The target is bacterial adenosylcobinamide kinase.

Target sequence: MILVTGGMKSGKSRFALNKALGYAKRAFLATGVPFDDEMTERILKHKQERGKLFDTYEEPIHVSNVLKQLDGTYDVILFECITTYLGNLYHYKAEIEKSLNELVDTLSQMKSEVIVVTNEVGWSIVPENKLAREYIQTLGKLNNTLARISQEVYLVVAGIGVRIK

Starting nanobody, numbered sequentially along the chain: QVQLQESGGGLVQAGGSLRLSCAVSGSVSIIQVMDWYRQAPGKQRELVASLLWFGATEYADSVKGRFTITRDNAKNTVYLQMNSLKPEDTAVYYCHAAQLFRTARGGPGEYWGQGTQVTVSS

Every structure and binding outcome here is a computational prediction, not a laboratory measurement.

## Design 1: Leu100 and Phe101

The mutations p.Leu100Asn/p.Phe101His alter CDR3 of the starting nanobody, our first reference. Leu100 rests against the target's Ile125, Pro127 and Ile136, and Phe101 against its Met8, Thr83, Asn119, Ile136 and Leu139. So here's the deal with this variant: it is predicted to bind worse. No reliable pose emerges, probably because polar side chains suit this largely hydrophobic surface poorly.

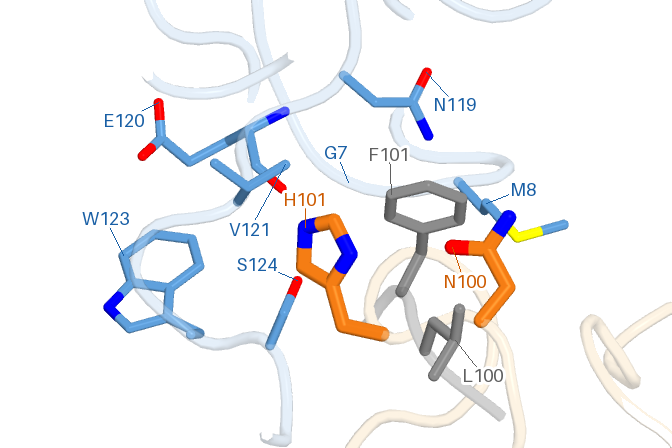
The p.Leu100Asn/p.Phe101His variant overlaid on the reference pose near target Met8, Asn119 and Ser124, with old side chains gray, new ones orange and target residues blue. Only one of the repeated predictions is pictured each time, with dashes for its possible hydrogen bonds; the discussion ignores those that don't recur across predictions.

## Design 2: Leu52

In CDR2, p.Leu52Phe enlarges a side chain that touches target Leu131 and Ala132. In its presence, predicted binding appears enhanced, and this design becomes the reference. Phe52 keeps both partners and may fill the space beside them more fully. Nearby contacts also rearrange: binder Asp35 gains a hydrogen bond to target Asn129, and a salt bridge from binder Arg45 replaces other framework contacts with target Glu128.

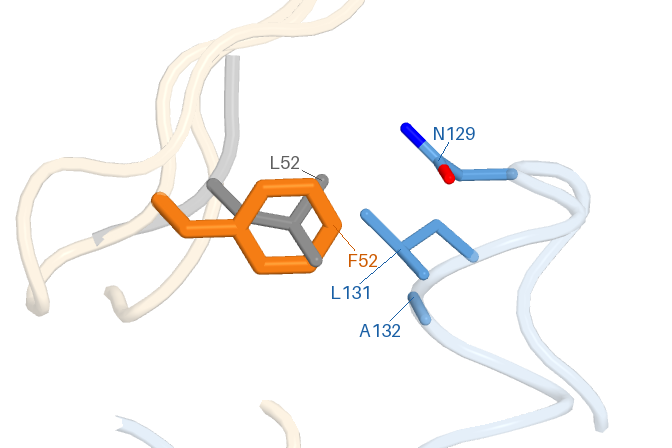
The p.Leu52Phe mutation beside target Asn129, Leu131 and Ala132.

## Design 3: Ser50

The CDR2 mutation p.Ser50Gly removes a hydroxyl that hydrogen-bonds to target Asn129. Under this change, computed affinity holds steady, and the reference keeps its serine. Gly50 only grazes Asn129, so the bond seems dispensable, perhaps because binder Asp35 also engages that residue.

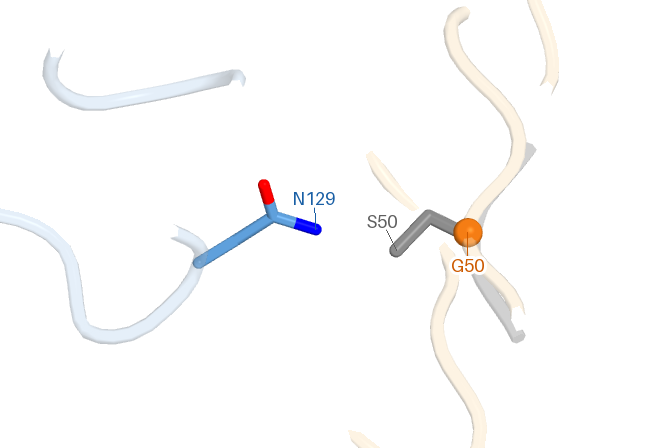
The p.Ser50Gly mutation next to target Asn129.

## Design 4: Phe52, Gly55 and Leu100

With p.Phe52His/p.Gly55His/p.Leu100Phe, two binder loops change. Phe52 contacts target Leu131 and Ala132, Gly55 brushes target His91, and Leu100 meets target Pro127, Ala132 and Ile136. Here's the deal: the variant is predicted to bind far worse. It cannot be placed with confidence. A more polar ring at 52 or crowding at 55 or 100 could be responsible, but their effects cannot be separated.

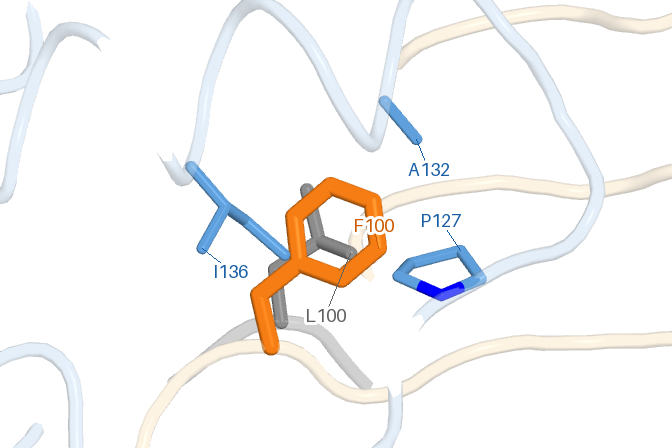
The p.Leu100Phe mutation among target Pro127, Ala132 and Ile136.

## Design 5: Phe52 and Gly55

The pair p.Phe52Val/p.Gly55Gln replaces the ring lying on target Leu131 and Ala132 and the glycine near target His91. With both present, modelled binding appears greatly diminished, and the pose is uncertain. Valine may be too short to cover the patch, while glutamine may strain a turn that glycine accommodates easily.

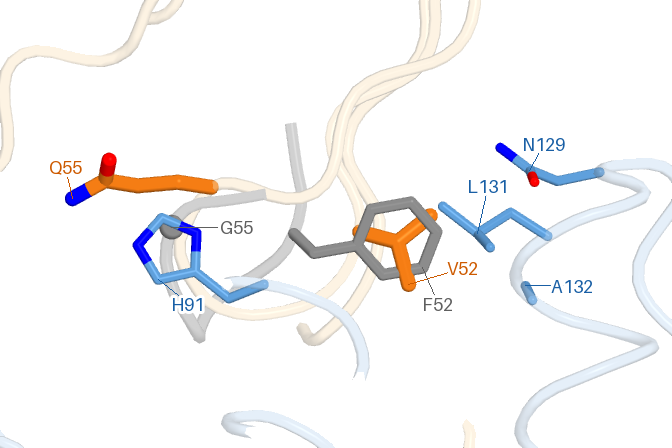
The p.Phe52Val/p.Gly55Gln mutations with target His91, Leu131 and Ala132.

## Design 6: Ser29 and Phe101

In p.Ser29Pro/p.Phe101Arg, the outgoing CDR1 serine hydrogen-bonds to target Lys9, while the phenylalanine nestles among target residues including Val121, Tyr135, Ile136 and Leu139. Under these mutations, predicted affinity drops sharply, with no dependable pose. Burying a charge among hydrophobic groups is likely costly, and proline also lacks serine's hydroxyl.

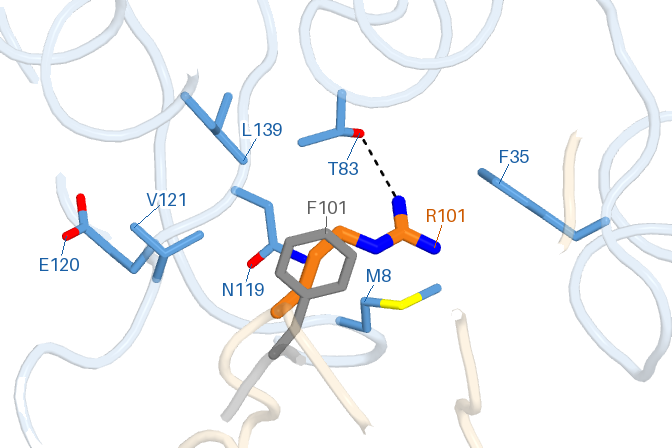
The p.Phe101Arg mutation amid target Met8, Thr83, Val121 and Leu139.

## Design 7: Val33 and Arg102

Next comes p.Val33Thr/p.Arg102Tyr. Val33 in CDR1 lightly touches target Asn129 and Ala132, and Arg102 in CDR3 shares a backbone hydrogen bond with target Met8. So here's the deal: this variant is expected to bind worse. Tyr102 keeps that bond and adds packing on target Val121 and Gly122, but binder Arg45 loses its salt bridge to target Glu128, and binder Ala56 its hydrogen bond to target His91. Distant losses may outweigh a local gain.

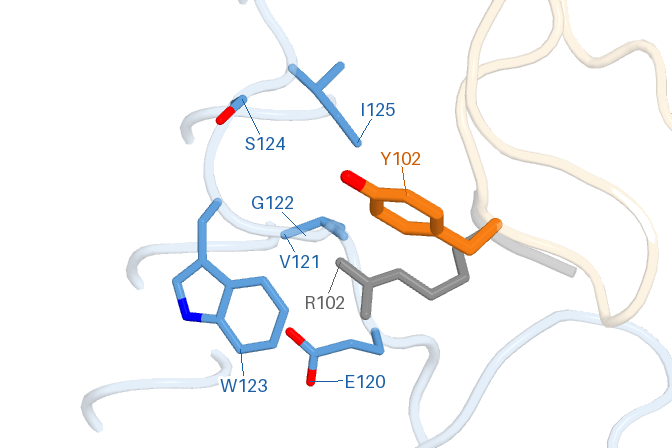
The p.Arg102Tyr mutation along target Glu120 to Ile125.

## Design 8: Asp35 and Gly107

The mutations p.Asp35Pro/p.Gly107Pro replace a CDR1 aspartate that hydrogen-bonds to target Asn129 and a CDR3 glycine with no lasting target contact. In their presence, computed binding appears diminished. Pro35 finds no consistent partner, and Pro107 merely skims target Trp123. The missing hydrogen bond may matter, as may proline's restriction of the backbone at either site.

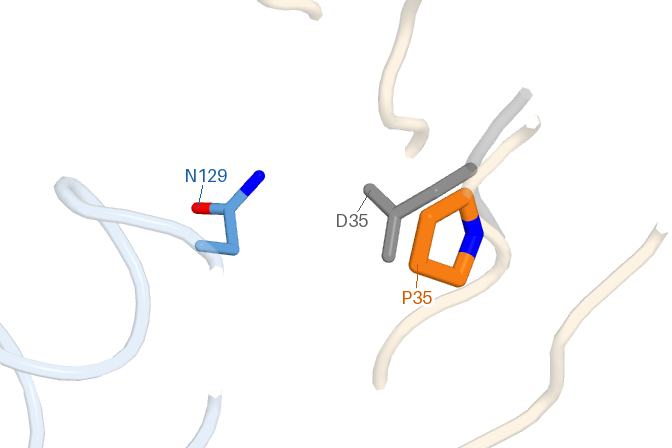
The p.Asp35Pro mutation near target Asn129.

## Design 9: Gln32

In CDR1, p.Gln32Leu changes a residue in only faint contact with target Met8. Under this mutation, predicted affinity goes down steeply, and no convincing pose is found. So slight a contact does not explain so large a loss.

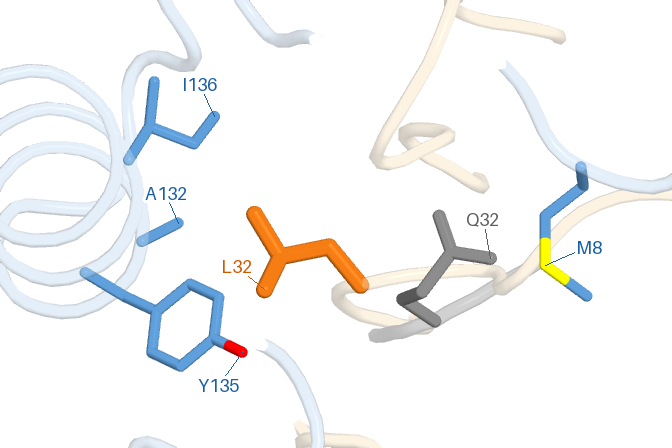
The p.Gln32Leu mutation with target Met8, Ala132, Tyr135 and Ile136.

## Design 10: Ser50 and Glu58

Both sites of p.Ser50Leu/p.Glu58Pro lie in CDR2. Ser50 hydrogen-bonds to target Asn129, while Glu58 forms a salt bridge with target Lys93 and leans on target Leu131. The deal with this variant is that it is predicted to bind far worse, with no settled pose. Since glycine is tolerated at 50, losing the hydroxyl is an unlikely cause. Leucine's bulk, proline's rigidity or the missing salt bridge is more plausible.

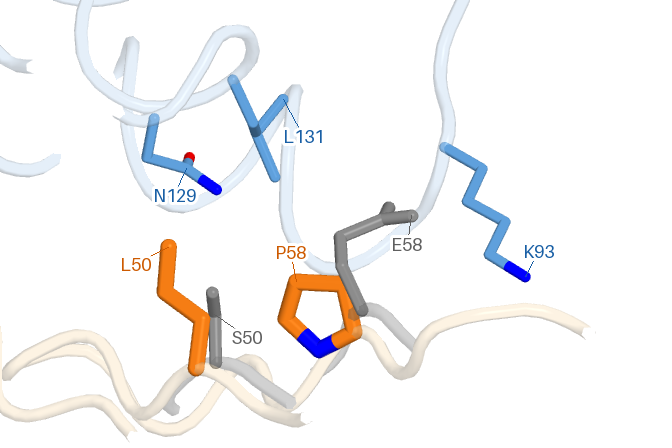
The p.Ser50Leu/p.Glu58Pro mutations beside target Lys93, Asn129 and Leu131.

## Design 11: Ala98 and Gly109

The pair p.Ala98Leu/p.Gly109Gln enlarges two CDR3 residues. Ala98 has no stable target contact, and Gly109 just reaches target Ile125. In the presence of these mutations, modelled binding appears enhanced, and both enter the reference. Leu98 now rests on target Pro127, which binder Leu100 gives up, while Gln109 still only brushes Ile125. Leucine plausibly fills a gap, although neither mutation is tested alone.

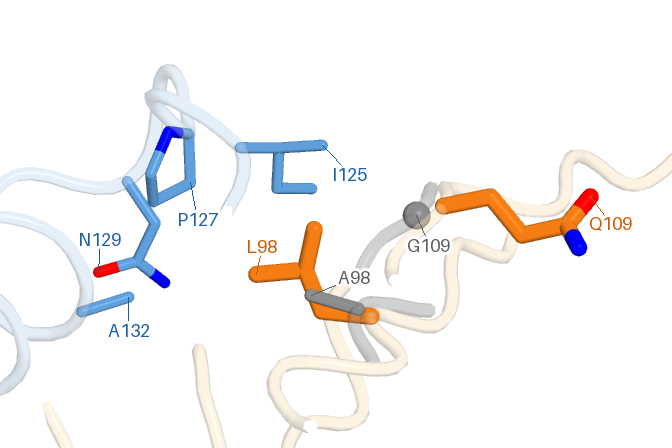
The p.Ala98Leu/p.Gly109Gln mutations near target Ile125 and Pro127.

## Design 12: Phe52 and Leu98

With p.Phe52Leu/p.Leu98Ala, two binder positions return to their starting residues. In the reference, Phe52 covers target Asn129, Leu131 and Ala132, and Leu98 touches target Pro127. Under this reversal, computed affinity falls a long way. Leu52 retains only Leu131 and Ala132, Ala98 misses Pro127, and binder Asp35 loses its bond to Asn129. The larger side chains seem to fit better, and binder Gln109 does not compensate for their absence.

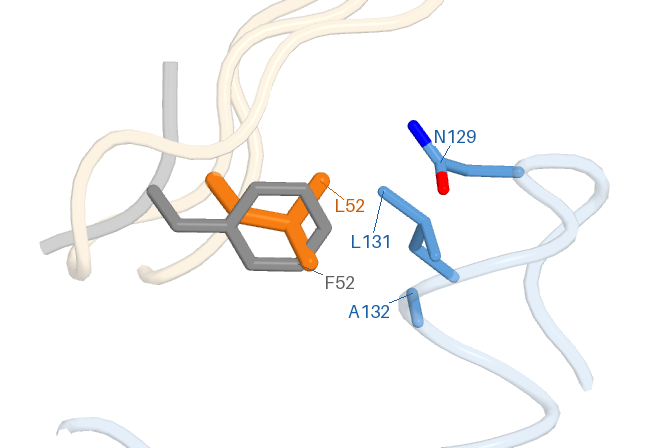
The p.Phe52Leu mutation facing target Asn129, Leu131 and Ala132.

## Design 13: Phe54

The mutation p.Phe54Leu removes a CDR2 ring that sits against target Gly87, Tyr90 and Tyr135. So here's the deal with this one: it is predicted to bind worse. Leu54 touches target Thr84 and Gly87 but neither tyrosine. Hydrophobicity alone seems insufficient where an aromatic ring can meet other rings.

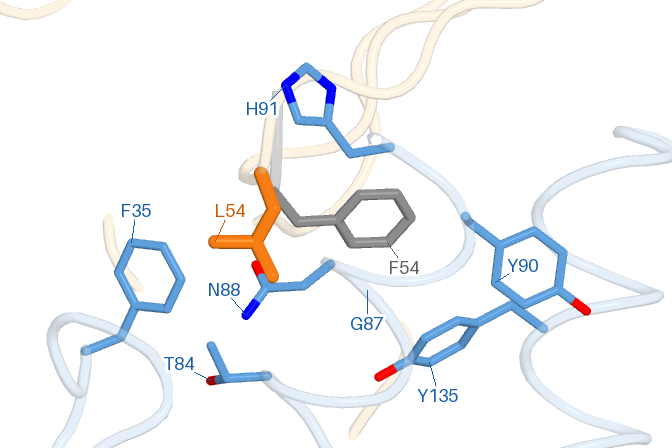
The p.Phe54Leu mutation among target Thr84, Gly87, Tyr90 and Tyr135.

## Design 14: Asp35, Phe52 and Phe54

The combination p.Asp35Tyr/p.Phe52Leu/p.Phe54His changes the aspartate bonded to target Asn129, the ring over target Leu131 and Ala132, and the ring against target Tyr90 and Tyr135. With all three present, predicted binding appears severely diminished, and no trustworthy pose results. Leucine has already fared worse than phenylalanine at 52; bulk at 35 and polarity at 54 may add to the cost.

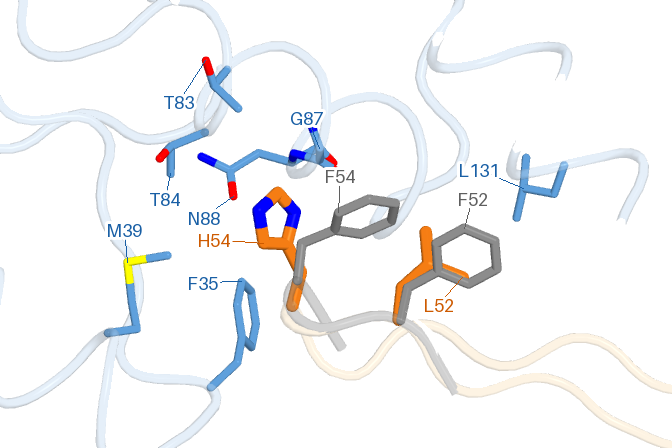
The p.Phe52Leu/p.Phe54His mutations overlaid on the reference pose near target Phe35, Gly87 and Leu131.

## Design 15: Ala56

In CDR2, p.Ala56Val enlarges a residue whose backbone hydrogen-bonds to target His91. Under this mutation, predicted affinity goes up, making this design the reference. Val56 now packs against His91, with no contacts gained or lost elsewhere. Its branched side chain probably offers the histidine ring more surface than alanine can.

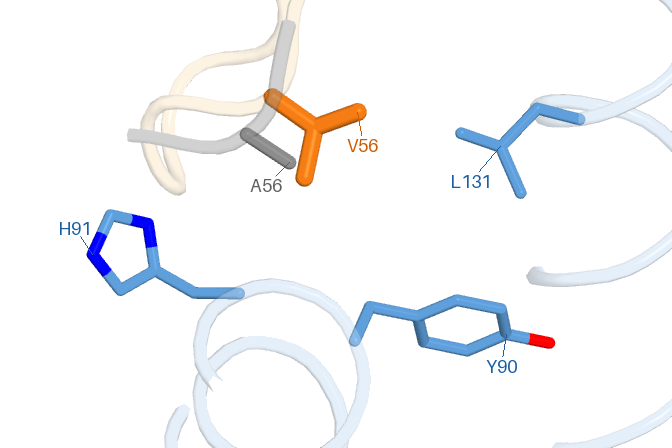
The p.Ala56Val mutation beside target Tyr90, His91 and Leu131.

## Design 16: Ile30, Arg102 and Thr103

The set p.Ile30Tyr/p.Arg102Ala/p.Thr103Ala spans CDR1 and CDR3. Ile30 and Thr103 graze target Met8, while Arg102 bonds to its backbone and lies against target Trp123. Here's the deal: the variant is predicted to bind better, and all three mutations join the reference.

Tyr30 packs against target Met8 and Lys9, and Ala102 makes backbone hydrogen bonds with target Met8 and Glu120. Binder Leu100 and Gln109 gain hydrogen bonds to the backbone of target Gly122 and Ser124, respectively. Smaller side chains may let CDR3 settle along this loop, but the credit belongs to the set as a whole.

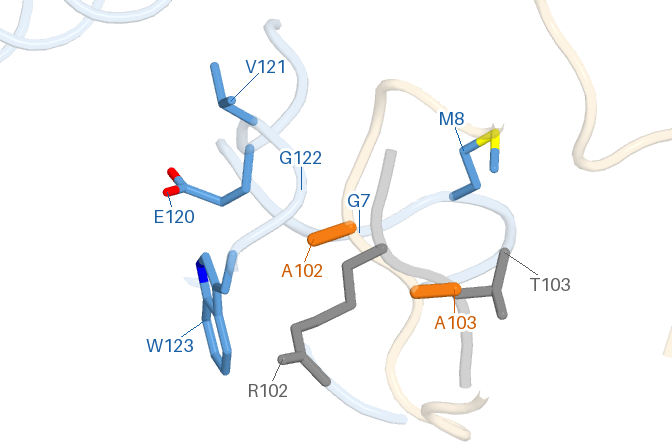
The p.Arg102Ala/p.Thr103Ala mutations near target Met8, Glu120 and Trp123.

## Design 17: Phe52

The mutation p.Phe52Glu swaps the ring on target Leu131 and Ala132 for an acidic side chain. In its presence, computed binding appears greatly diminished, so the reference stands. No reliable pose emerges, probably because a carboxylate must shed water to lie on this nonpolar patch and gains little in return.

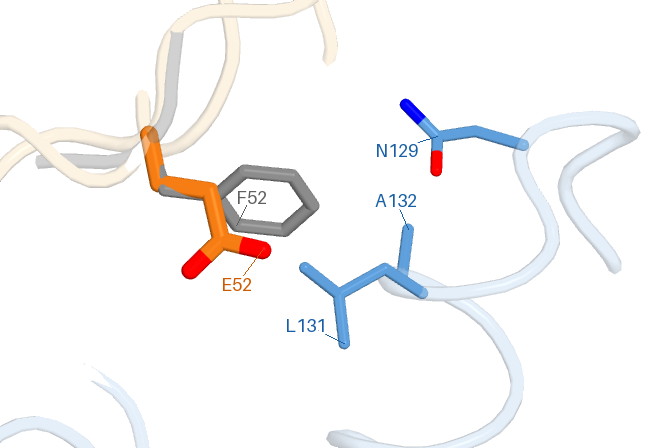
The p.Phe52Glu variant overlaid on the reference pose beside target Asn129, Leu131 and Ala132.

## What the predictions favor

Design 16 is the best overall and is predicted to bind far better than the starting nanobody, with a confidently modelled interface. It carries p.Ile30Tyr/p.Leu52Phe/p.Ala56Val/p.Ala98Leu/p.Arg102Ala/p.Thr103Ala/p.Gly109Gln.

Final sequence: QVQLQESGGGLVQAGGSLRLSCAVSGSVSYIQVMDWYRQAPGKQRELVASLFWFGVTEYADSVKGRFTITRDNAKNTVYLQMNSLKPEDTAVYYCHALQLFAAARGGPQEYWGQGTQVTVSS

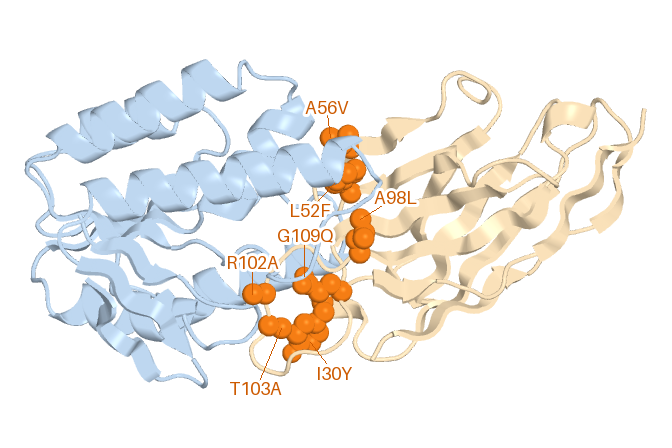
The final complex, with the target pale blue, the binder pale orange and side chains that differ from the start as orange spheres.

The predictions favor a binder anchored by aromatic rings. Single mutations support Phe52 on target Leu131 and Ala132, and Phe54 against target Tyr90 and Tyr135. Binder Phe101 occupies the patch around target Met8, Tyr135 and Leu139, though it is only ever changed alongside another residue. Around these anchors, extra packing is favored: valine at 56 against target His91 and, as parts of combined mutations, leucine at 98 and tyrosine at 30.

The target loop from Glu120 to Asn129 appears to want polar partners. Its backbone bonds with a CDR3 carrying alanines at 102 and 103 and glutamine at 109, while its Glu128 and Asn129 pair with binder Arg45 and Asp35, respectively.

The predictions argue against smaller or charged residues at binder position 52, and against leucine at 54 or 32. Less certainly, since these mutations come in groups, they also disfavor polar or charged replacements at 100 and 101, added bulk at 50 and 55, and proline in place of the polar contacts at 29, 35 and 58.